Student: The target is NAD(+)--rifampin ADP-ribosyltransferase from Actinomycetes: MPSTPKPFEVHESGAFLHGTKADLAVGDLLVPGRRSNFEEGRIMNHVYVTQTLDAAVWGAELAAGEARGRIYIVEPQGPVQDDPNVTDKKLPGNPTRSYRTREPVRIVGEITDWVGHSPEQLQAMRDTLADLRRRGLAVIYD

The starting design is a 76-residue minibinder: MEELEELALAWLAAMAFSALGMLGMIANVLEEIRNAGEEEREELKARLRRLLGYFYEDMSRMMRDFMRLFLEMLRR

Modelled complex:
């Protein structure tokens, strides 16, 4: 029985979160690679998830597209690994608890009452990413 | 020795960045509470309590992870 999305009732730790602009429903499976196979240069082989709210909010805010950001609570259907964009860029121990998986994740809820970063923080982040891209330092490991 | 210092600084910077991100969210809610009508204020206060809970749990976990990692590196 699909449950109504529950605001911020996920237990205090251990929940996997996925920030995105996709409009998904409880029970949906988010499958790696299939949404990007039709767009050149945007084929993603992993679904990315996190166990920290700040990282999930960044995912929701920075996802491609014009839709509003969403934060889903997800259950990976298989093993997850550390996100090498975090751990292999000199952050061993994975401080944001950022992970990826080649397996589907199931949508089991949505955090609907999250609050975004300030406009100043968003602009600073976007400026930083643009600068890294100009310098060729925005390499993504997928 | 340089590797240990570099690791500690990178980890502390990541923690500071995450804390500042969440403090910005908290500031946004506090501003909304200041400007809210009576009915909205109680829901905004509940949202703030939940956000503070996430802030506490996330930062506590990051600190514990950092201490474990840092102490392990010192033993080497």
């Amino acid at each position: 029985m699909p449950s109504t999305p529950k605001p911020f009732e996920v237990h205090e730790s251990g929940a996997f979160l996925h920030g995105t602009k996709a409009d998904l429903a409880v029970g949906d499976l988010l499958v790696p690679g299939r949404r990007s196979n039709f767009e050149e240069g945007r084929i993603m082989n992993h679904v990315y998830v996190t166990q920290t709210l700040d990282a999930a909010v960044w995912g929701a805010e920075l996802a491609a597209g014009e839709a509003r950001g969403r934060i889903y609570i997800v259950e990976p259907q298989g093993p997850v690994q550390d996100d090498p964009n975090v751990t292999d860029k000199k952050l061993p121990g994975n401080p944001t608890r950022s992970y990826r998986t080649r397996e589907p994740v199931r949508i089991v809820g949505e955090i609907t009452d999250w609050v975004g970063h300030s406009p100043e923080q968003l602009q600073a982040m976007r400026d930083t990413l643009a600068d890294l891209r100009r310098r060729g330092l925005a390499v993504i490991y997928d | 020795m340089e590797e240990l210092e570099e690791l500690a600084l990178a980890w502390l910077a990541a923690m500071a960045f995450s804390a500042l991100g969440m403090l910005g969210m908290i500031a946004n809610v506090l501003e909304e509470i200041r400007n809210a009508g009576e009915e909205e204020r109680e829901e905004l206060k509940a949202r703030l309590r939940r956000l503070l809970g996430y802030f506490y749990e996330d930062m506590s976990r990051m600190m514990r992870d950092f201490m474990r990692l840092f102490l392990e590196m010192l033993r080497r």

Where do they meet?

Tutor: Binder helix 1 runs from the target's Leu91 to Pro95 loop, past Leu53 and Asp54, to the stretch around Val115. Helix 2 faces target Phe8, Glu12 and Leu53, and forms salt bridges with Asp113 and Arg97. These structures, and all the binding changes, are computed rather than measured.

Student: What does the first step, W11E with G21S, do to the binder?

Tutor: Predicted affinity is much lower. Binder Trp11 lies against the target loop from Pro92 to Pro95, and glutamate trades that broad ring for a charge. Serine adds a side chain where binder Gly21 grazes target Asp54, His117 and Gln121. The variant has no reliable placement, and either mutation could be responsible.

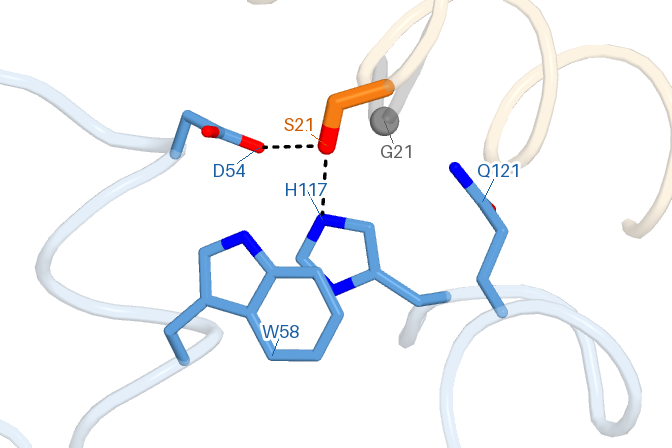
G21S near target Asp54, His117 and Gln121, with the old residue gray, the new one orange and the target's residues blue. Here and below, any dashes link polar atoms that lie close in one sampled model; the description keeps to bonds found in a majority of the models.

Student: What about S18R alone?

Tutor: It is predicted to be very harmful. Binder Ser18 only brushes target Asp54. Arginine might seem a natural partner for that acid, but no convincing complex emerges, which suggests too little room for such a long side chain.

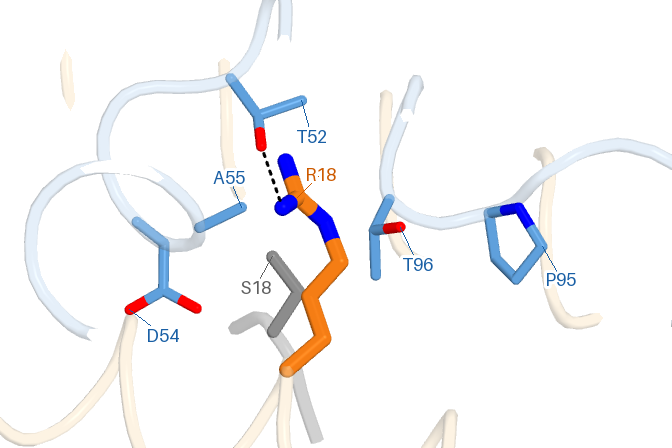
S18R beside target Thr52, Asp54, Pro95 and Thr96.

Student: And M25F with R50Y?

Tutor: Predicted affinity falls sharply, and the binder's position becomes uncertain. Binder Met25 nestles among target Asp54, Val57, Val115 and His117, while binder Arg50 forms the salt bridge to Asp113. A rigid ring may fit worse than flexible methionine, and tyrosine lacks arginine's charge, but this step cannot separate those costs.

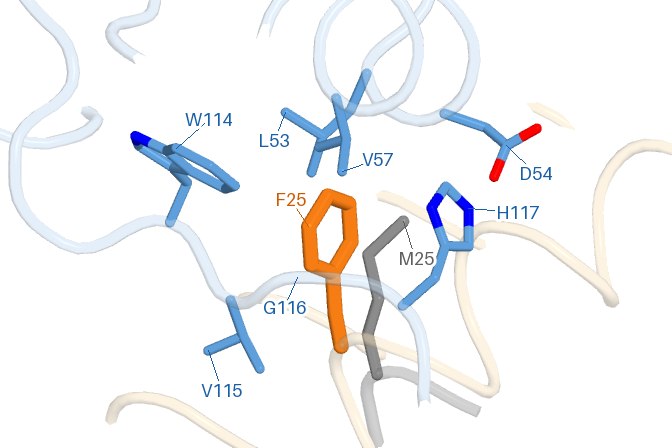
M25F, laid onto the earlier design's pose, among target Asp54, Val57, Val115 and His117.

Student: How do L51F and E57R fare?

Tutor: The pair is predicted to be harmful. On helix 2, Leu51 grazes target Leu53 and Glu57 rests against target Glu12. Arginine ought to complement that acid, yet any benefit is not enough. Without a dependable structure for the variant, the cause stays open.

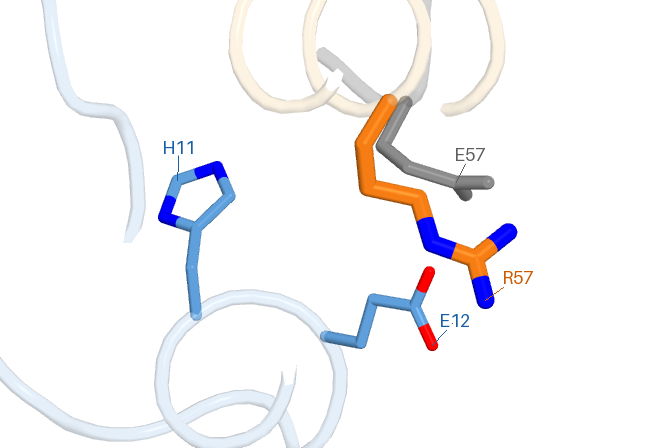
E57R next to target His11 and Glu12.

Student: What happens with R50M and R61Y?

Tutor: Predicted affinity is far lower, with no clear binding arrangement. Methionine cannot keep the salt bridge to target Asp113. Binder Arg61 hydrogen-bonds to the backbone of target Gln51, a bond tyrosine may be poorly shaped to reproduce. Either loss could matter.

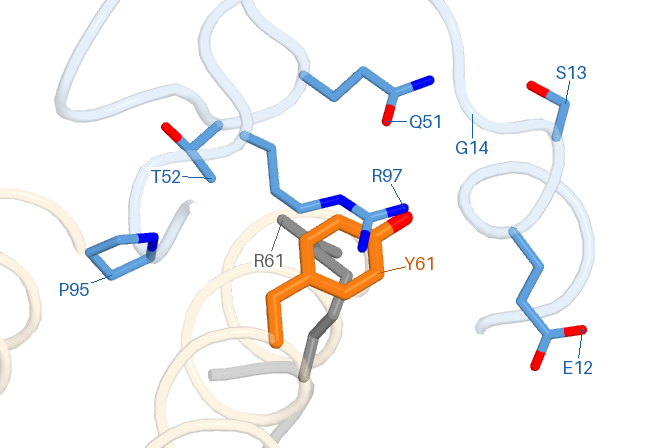
R61Y near target Glu12, Gln51 and Arg97.

Student: And R61H by itself?

Tutor: That is predicted to be harmful. Binder Arg61 sits close to target Arg97, so removing a like charge looks attractive. However, the shorter histidine may not reach the target's Gln51 backbone. This is an inference, since the variant cannot be placed reliably.

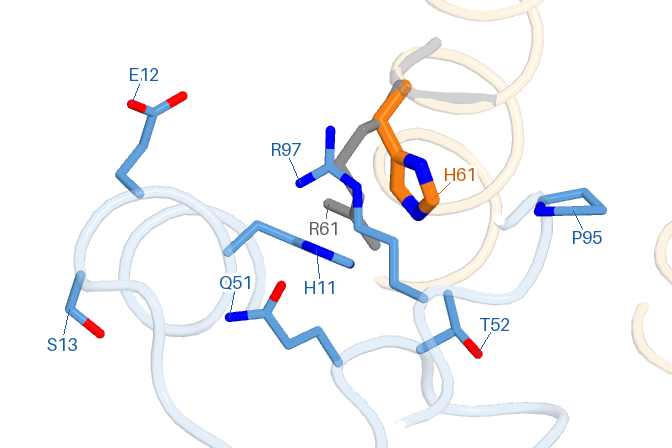
R61H near target Gln51, Pro95 and Arg97.

Student: What comes of R50H with L51M?

Tutor: They are predicted to be harmless, with essentially no change. Binder His50 hydrogen-bonds to target Asp113 and touches Pro7, while binder Met51 fits against target Leu53 and Trp114. These contacts may offset the lost salt bridge. The starting design remains the current lead.

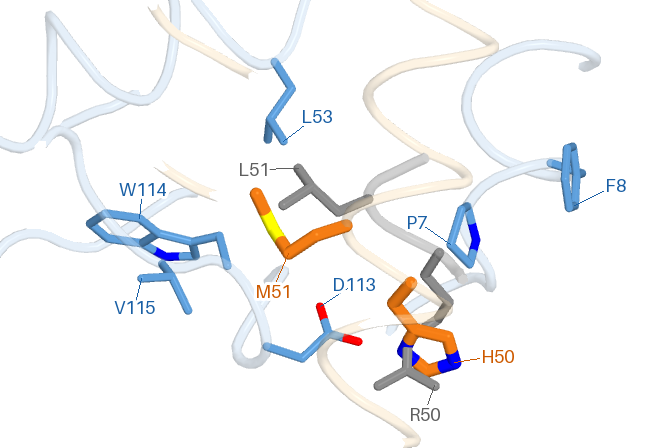
R50H and L51M with target Pro7, Leu53, Asp113 and Trp114.

Student: What does M22Y do?

Tutor: Predicted affinity is higher, and this variant becomes the current lead. Like methionine, binder Tyr22 lies against target Leu53 and Asp54, but it adds a hydrogen bond to the Asp54 backbone. The ring probably preserves the packing while the hydroxyl supplies a polar anchor. Elsewhere, binder Trp11 gains a hydrogen bond to the target's Pro92 backbone, and binder Asp58 bonds to target His11.

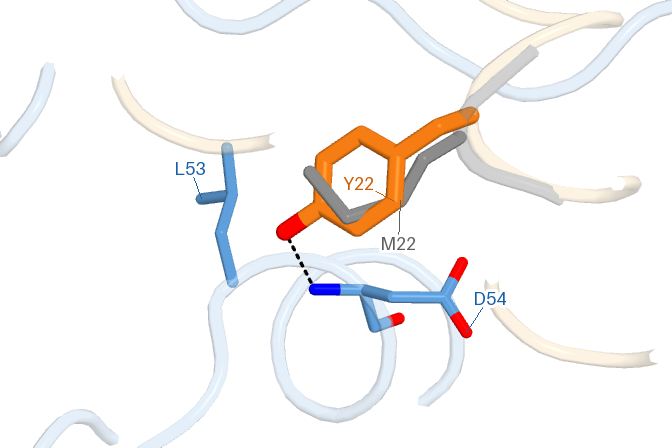
M22Y beside target Leu53 and Asp54.

Student: How about N28S with V29Y?

Tutor: The pair is predicted to be very harmful, leaving no trustworthy complex. In the current lead, Asn28 hydrogen-bonds to the target backbone at Gly116 and His117, and binder Val29 touches target Val115. Serine may be too short, tyrosine too bulky, or both.

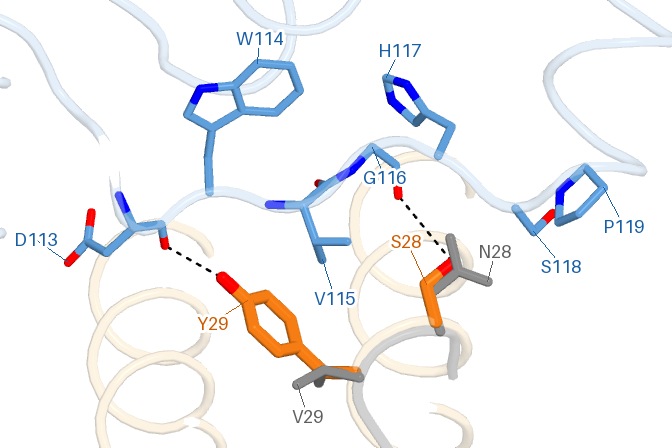
N28S and V29Y along target Val115, Gly116 and His117.

Student: And L20F with D58A?

Tutor: Predicted affinity is lower. Binder position 20 keeps its hydrogen bond to target Gln121, which uses the binder's backbone. Ala58, however, loses aspartate's hydrogen bonds to target His11 and the Leu53 backbone, along with its contact with Thr52. That makes D58A the likelier cause, though it is not isolated.

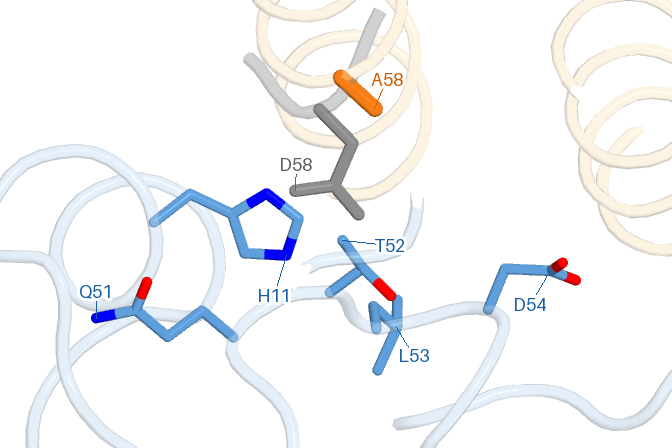
D58A facing target His11, Thr52 and Leu53.

Student: What follows from N28D and Y54A?

Tutor: A large drop in predicted affinity, with no settled placement. Binder Tyr54 contacts target Pro7, His11, Leu53 and Ile111, a span alanine cannot cover. Aspartate at binder position 28 lacks the amide that lets asparagine donate hydrogen bonds. Both are plausible costs.

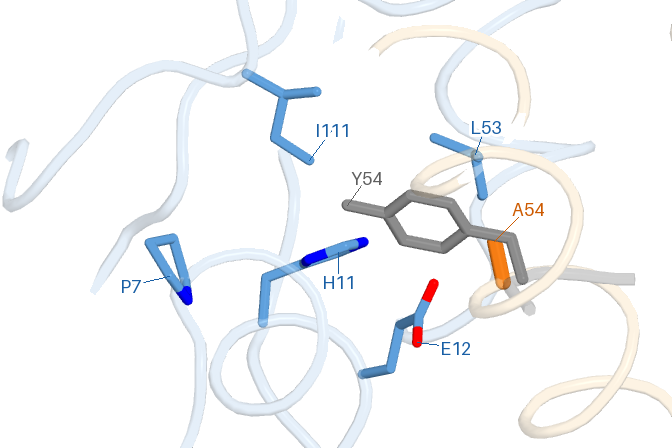
Y54A among target Pro7, His11, Leu53 and Ile111.

Student: What about the single mutation G24L?

Tutor: It is predicted to be very harmful. Gly24, on helix 1, makes only glancing contact with target Ser118 and Gln121. The variant's contacts are uncertain, but glycine probably allows a close approach that leucine obstructs.

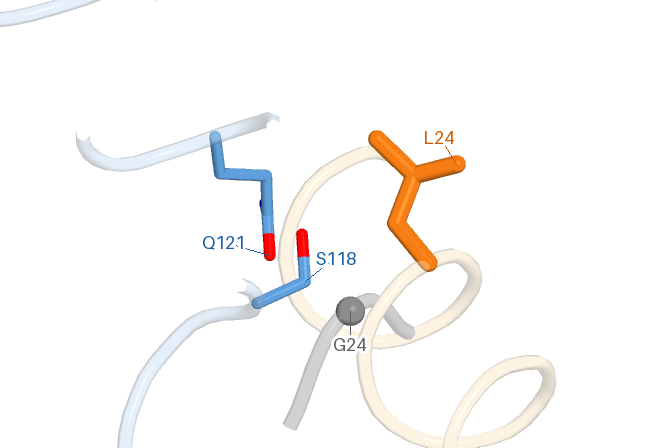
G24L opposite target Ser118 and Gln121.

Student: How do R47L and G53V compare with the current lead?

Tutor: Predicted affinity is about the same, so neither is kept. Binder Leu47 largely gives up arginine's packing against target Asp113 and Val115, while binder Val53 gains a nonpolar contact with target Phe8. The effects may cancel, or both may be small.

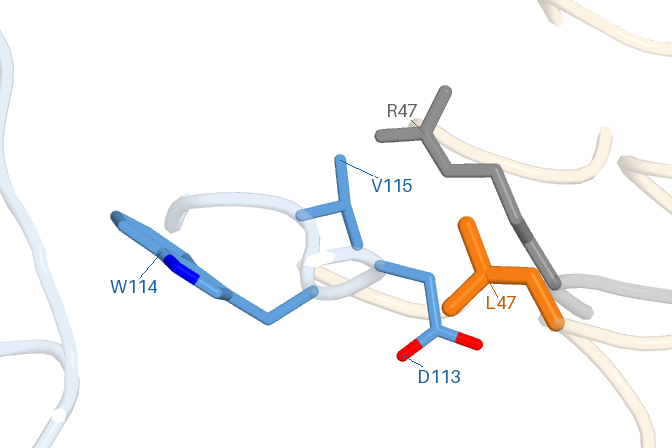
R47L near target Asp113, Trp114 and Val115.

Student: What does M25W do alone?

Tutor: Predicted affinity is far lower. Binder Met25 fits between target Asp54, Val57 and the Val115 to His117 stretch. With tryptophan there is no credible bound arrangement, suggesting that this space suits a slim, flexible chain better than a large ring.

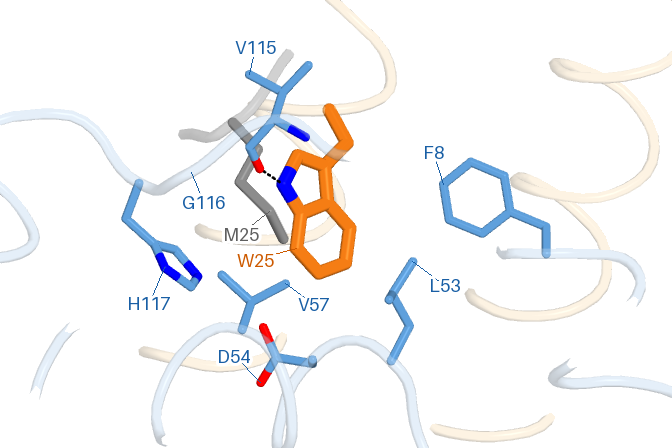
M25W among target Asp54, Val57, Val115 and His117.

Student: And M25Y with L69Y?

Tutor: This is also predicted to be very harmful, with the complex unresolved. Binder Leu69 only skims target Pro92 and Gly93, and its share is unknown. Still, every variant with an aromatic residue replacing binder Met25 fares badly, consistent with crowding there.

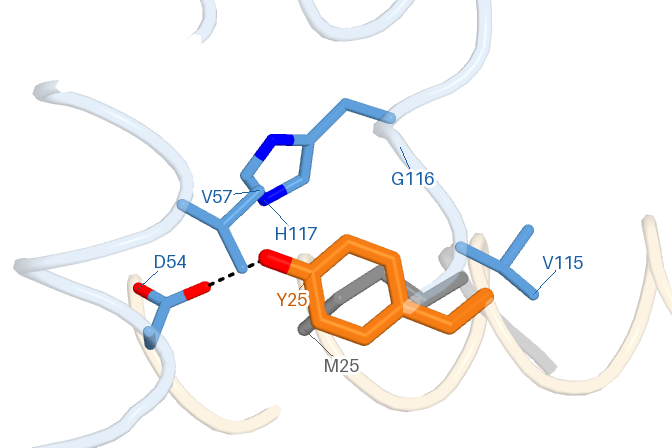
M25Y surrounded by target Asp54, Val57, Val115 and His117.

Student: What is the effect of S18V with N28W?

Tutor: The step is predicted to be helpful, and both mutations enter the current lead. Binder Val18 rests against target Asp54. Binder Trp28 exchanges asparagine's hydrogen bonds for packing against target Ser118 and Pro119, and proline is often a good partner for an aromatic ring. Meanwhile, binder Tyr22 loses its hydrogen bond and its contact with target Leu53. Neither mutation can take sole credit.

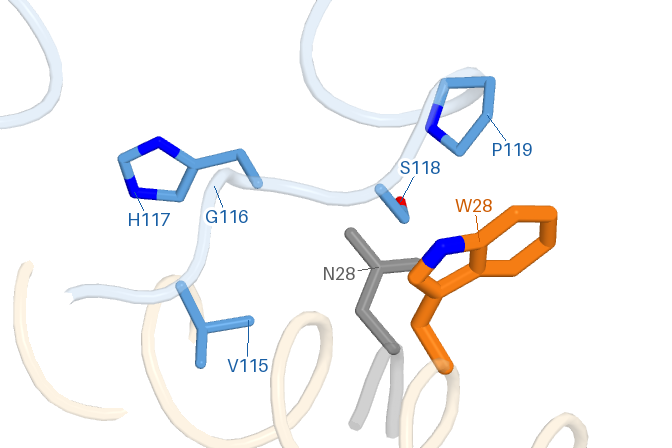
N28W beside target Gly116, His117, Ser118 and Pro119.

Student: What about Y22K with D65T?

Tutor: Predicted affinity drops steeply, and the binder has no assured position. Lysine could in principle pair with target Asp54, but it removes the ring resting there. Threonine gives up binder Asp65's salt bridge to target Arg97. The damage could come from either helix.

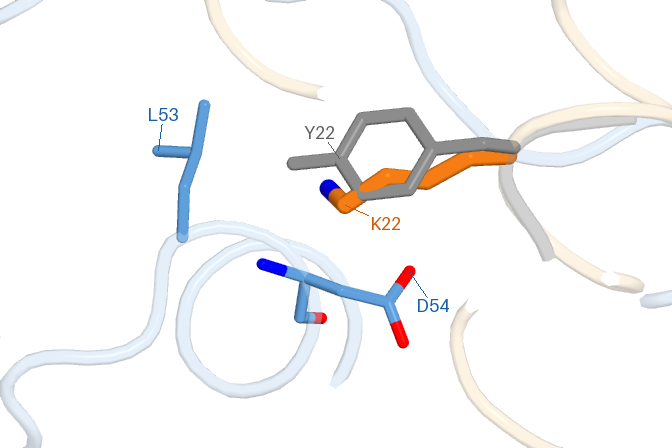
Y22K, laid onto the earlier design's pose, by target Leu53 and Asp54.

Student: And V18S with E57I?

Tutor: Predicted affinity is higher, so both are carried forward. Binder Glu57 contacts target Pro7, Phe8 and His11, whereas Ile57 sits against Phe8 and Glu12. A nonpolar chain plausibly suits that phenyl ring and avoids placing an acid near Glu12. With serine restored, binder position 18 only brushes target Asp54 and Thr96, while binder Tyr22 regains its packing against target Leu53 and bonds to its backbone. The mutations' separate contributions are unknown.

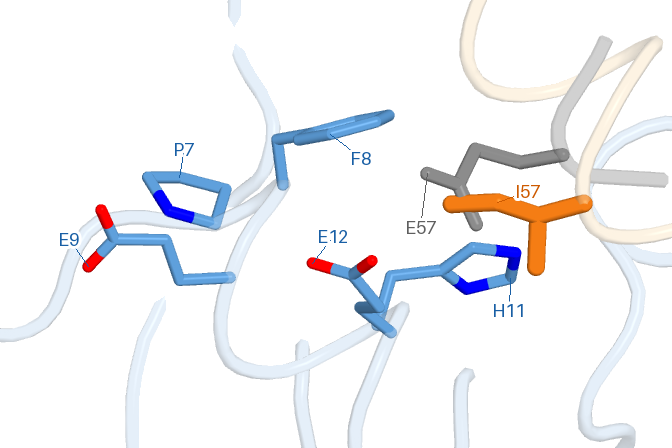
E57I near target Pro7, Phe8, His11 and Glu12.

Student: Which design is best overall?

Tutor: The one carrying M22Y, N28W and E57I. Its predicted affinity is far higher than the starting design's, and its interface is modelled with confidence: MEELEELALAWLAAMAFSALGYLGMIAWVLEEIRNAGEEEREELKARLRRLLGYFYIDMSRMMRDFMRLFLEMLRR

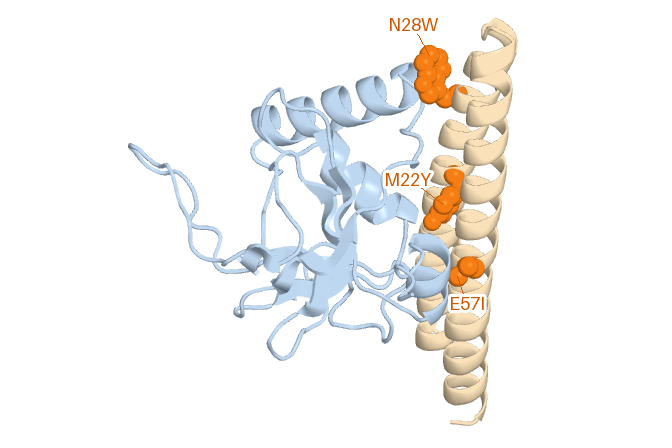
The whole final complex, with the target pale blue, the binder pale orange and side chains that differ from the start as orange spheres.

Student: So what does this target want from a binder?

Tutor: On helix 1, the predictions favor Tyr22 for packing and backbone hydrogen bonds at target Leu53 and Asp54, and flexible Met25 in the space beside target Val57. They also favor little bulk at binder positions 18 and 24. Paired mutations lend less direct support to broad rings, with binder Trp11 against the target's Pro92 loop and binder Trp28 against its Pro119.

On helix 2, the evidence is mostly from pairs. The favored design sets aromatic Tyr54 and nonpolar Ile57 against the target's Phe8 region, with binder Asp58 and Arg61 supplying hydrogen bonds. Binder Arg50 and Asp65 complement the charges of target Asp113 and Arg97, although histidine at position 50 is tolerated alongside L51M.

In the binder, the predictions most clearly disfavor arginine at 18, leucine at 24, a large ring at 25 and histidine at 61. Even a position that hardly contacts the target may have no room to grow.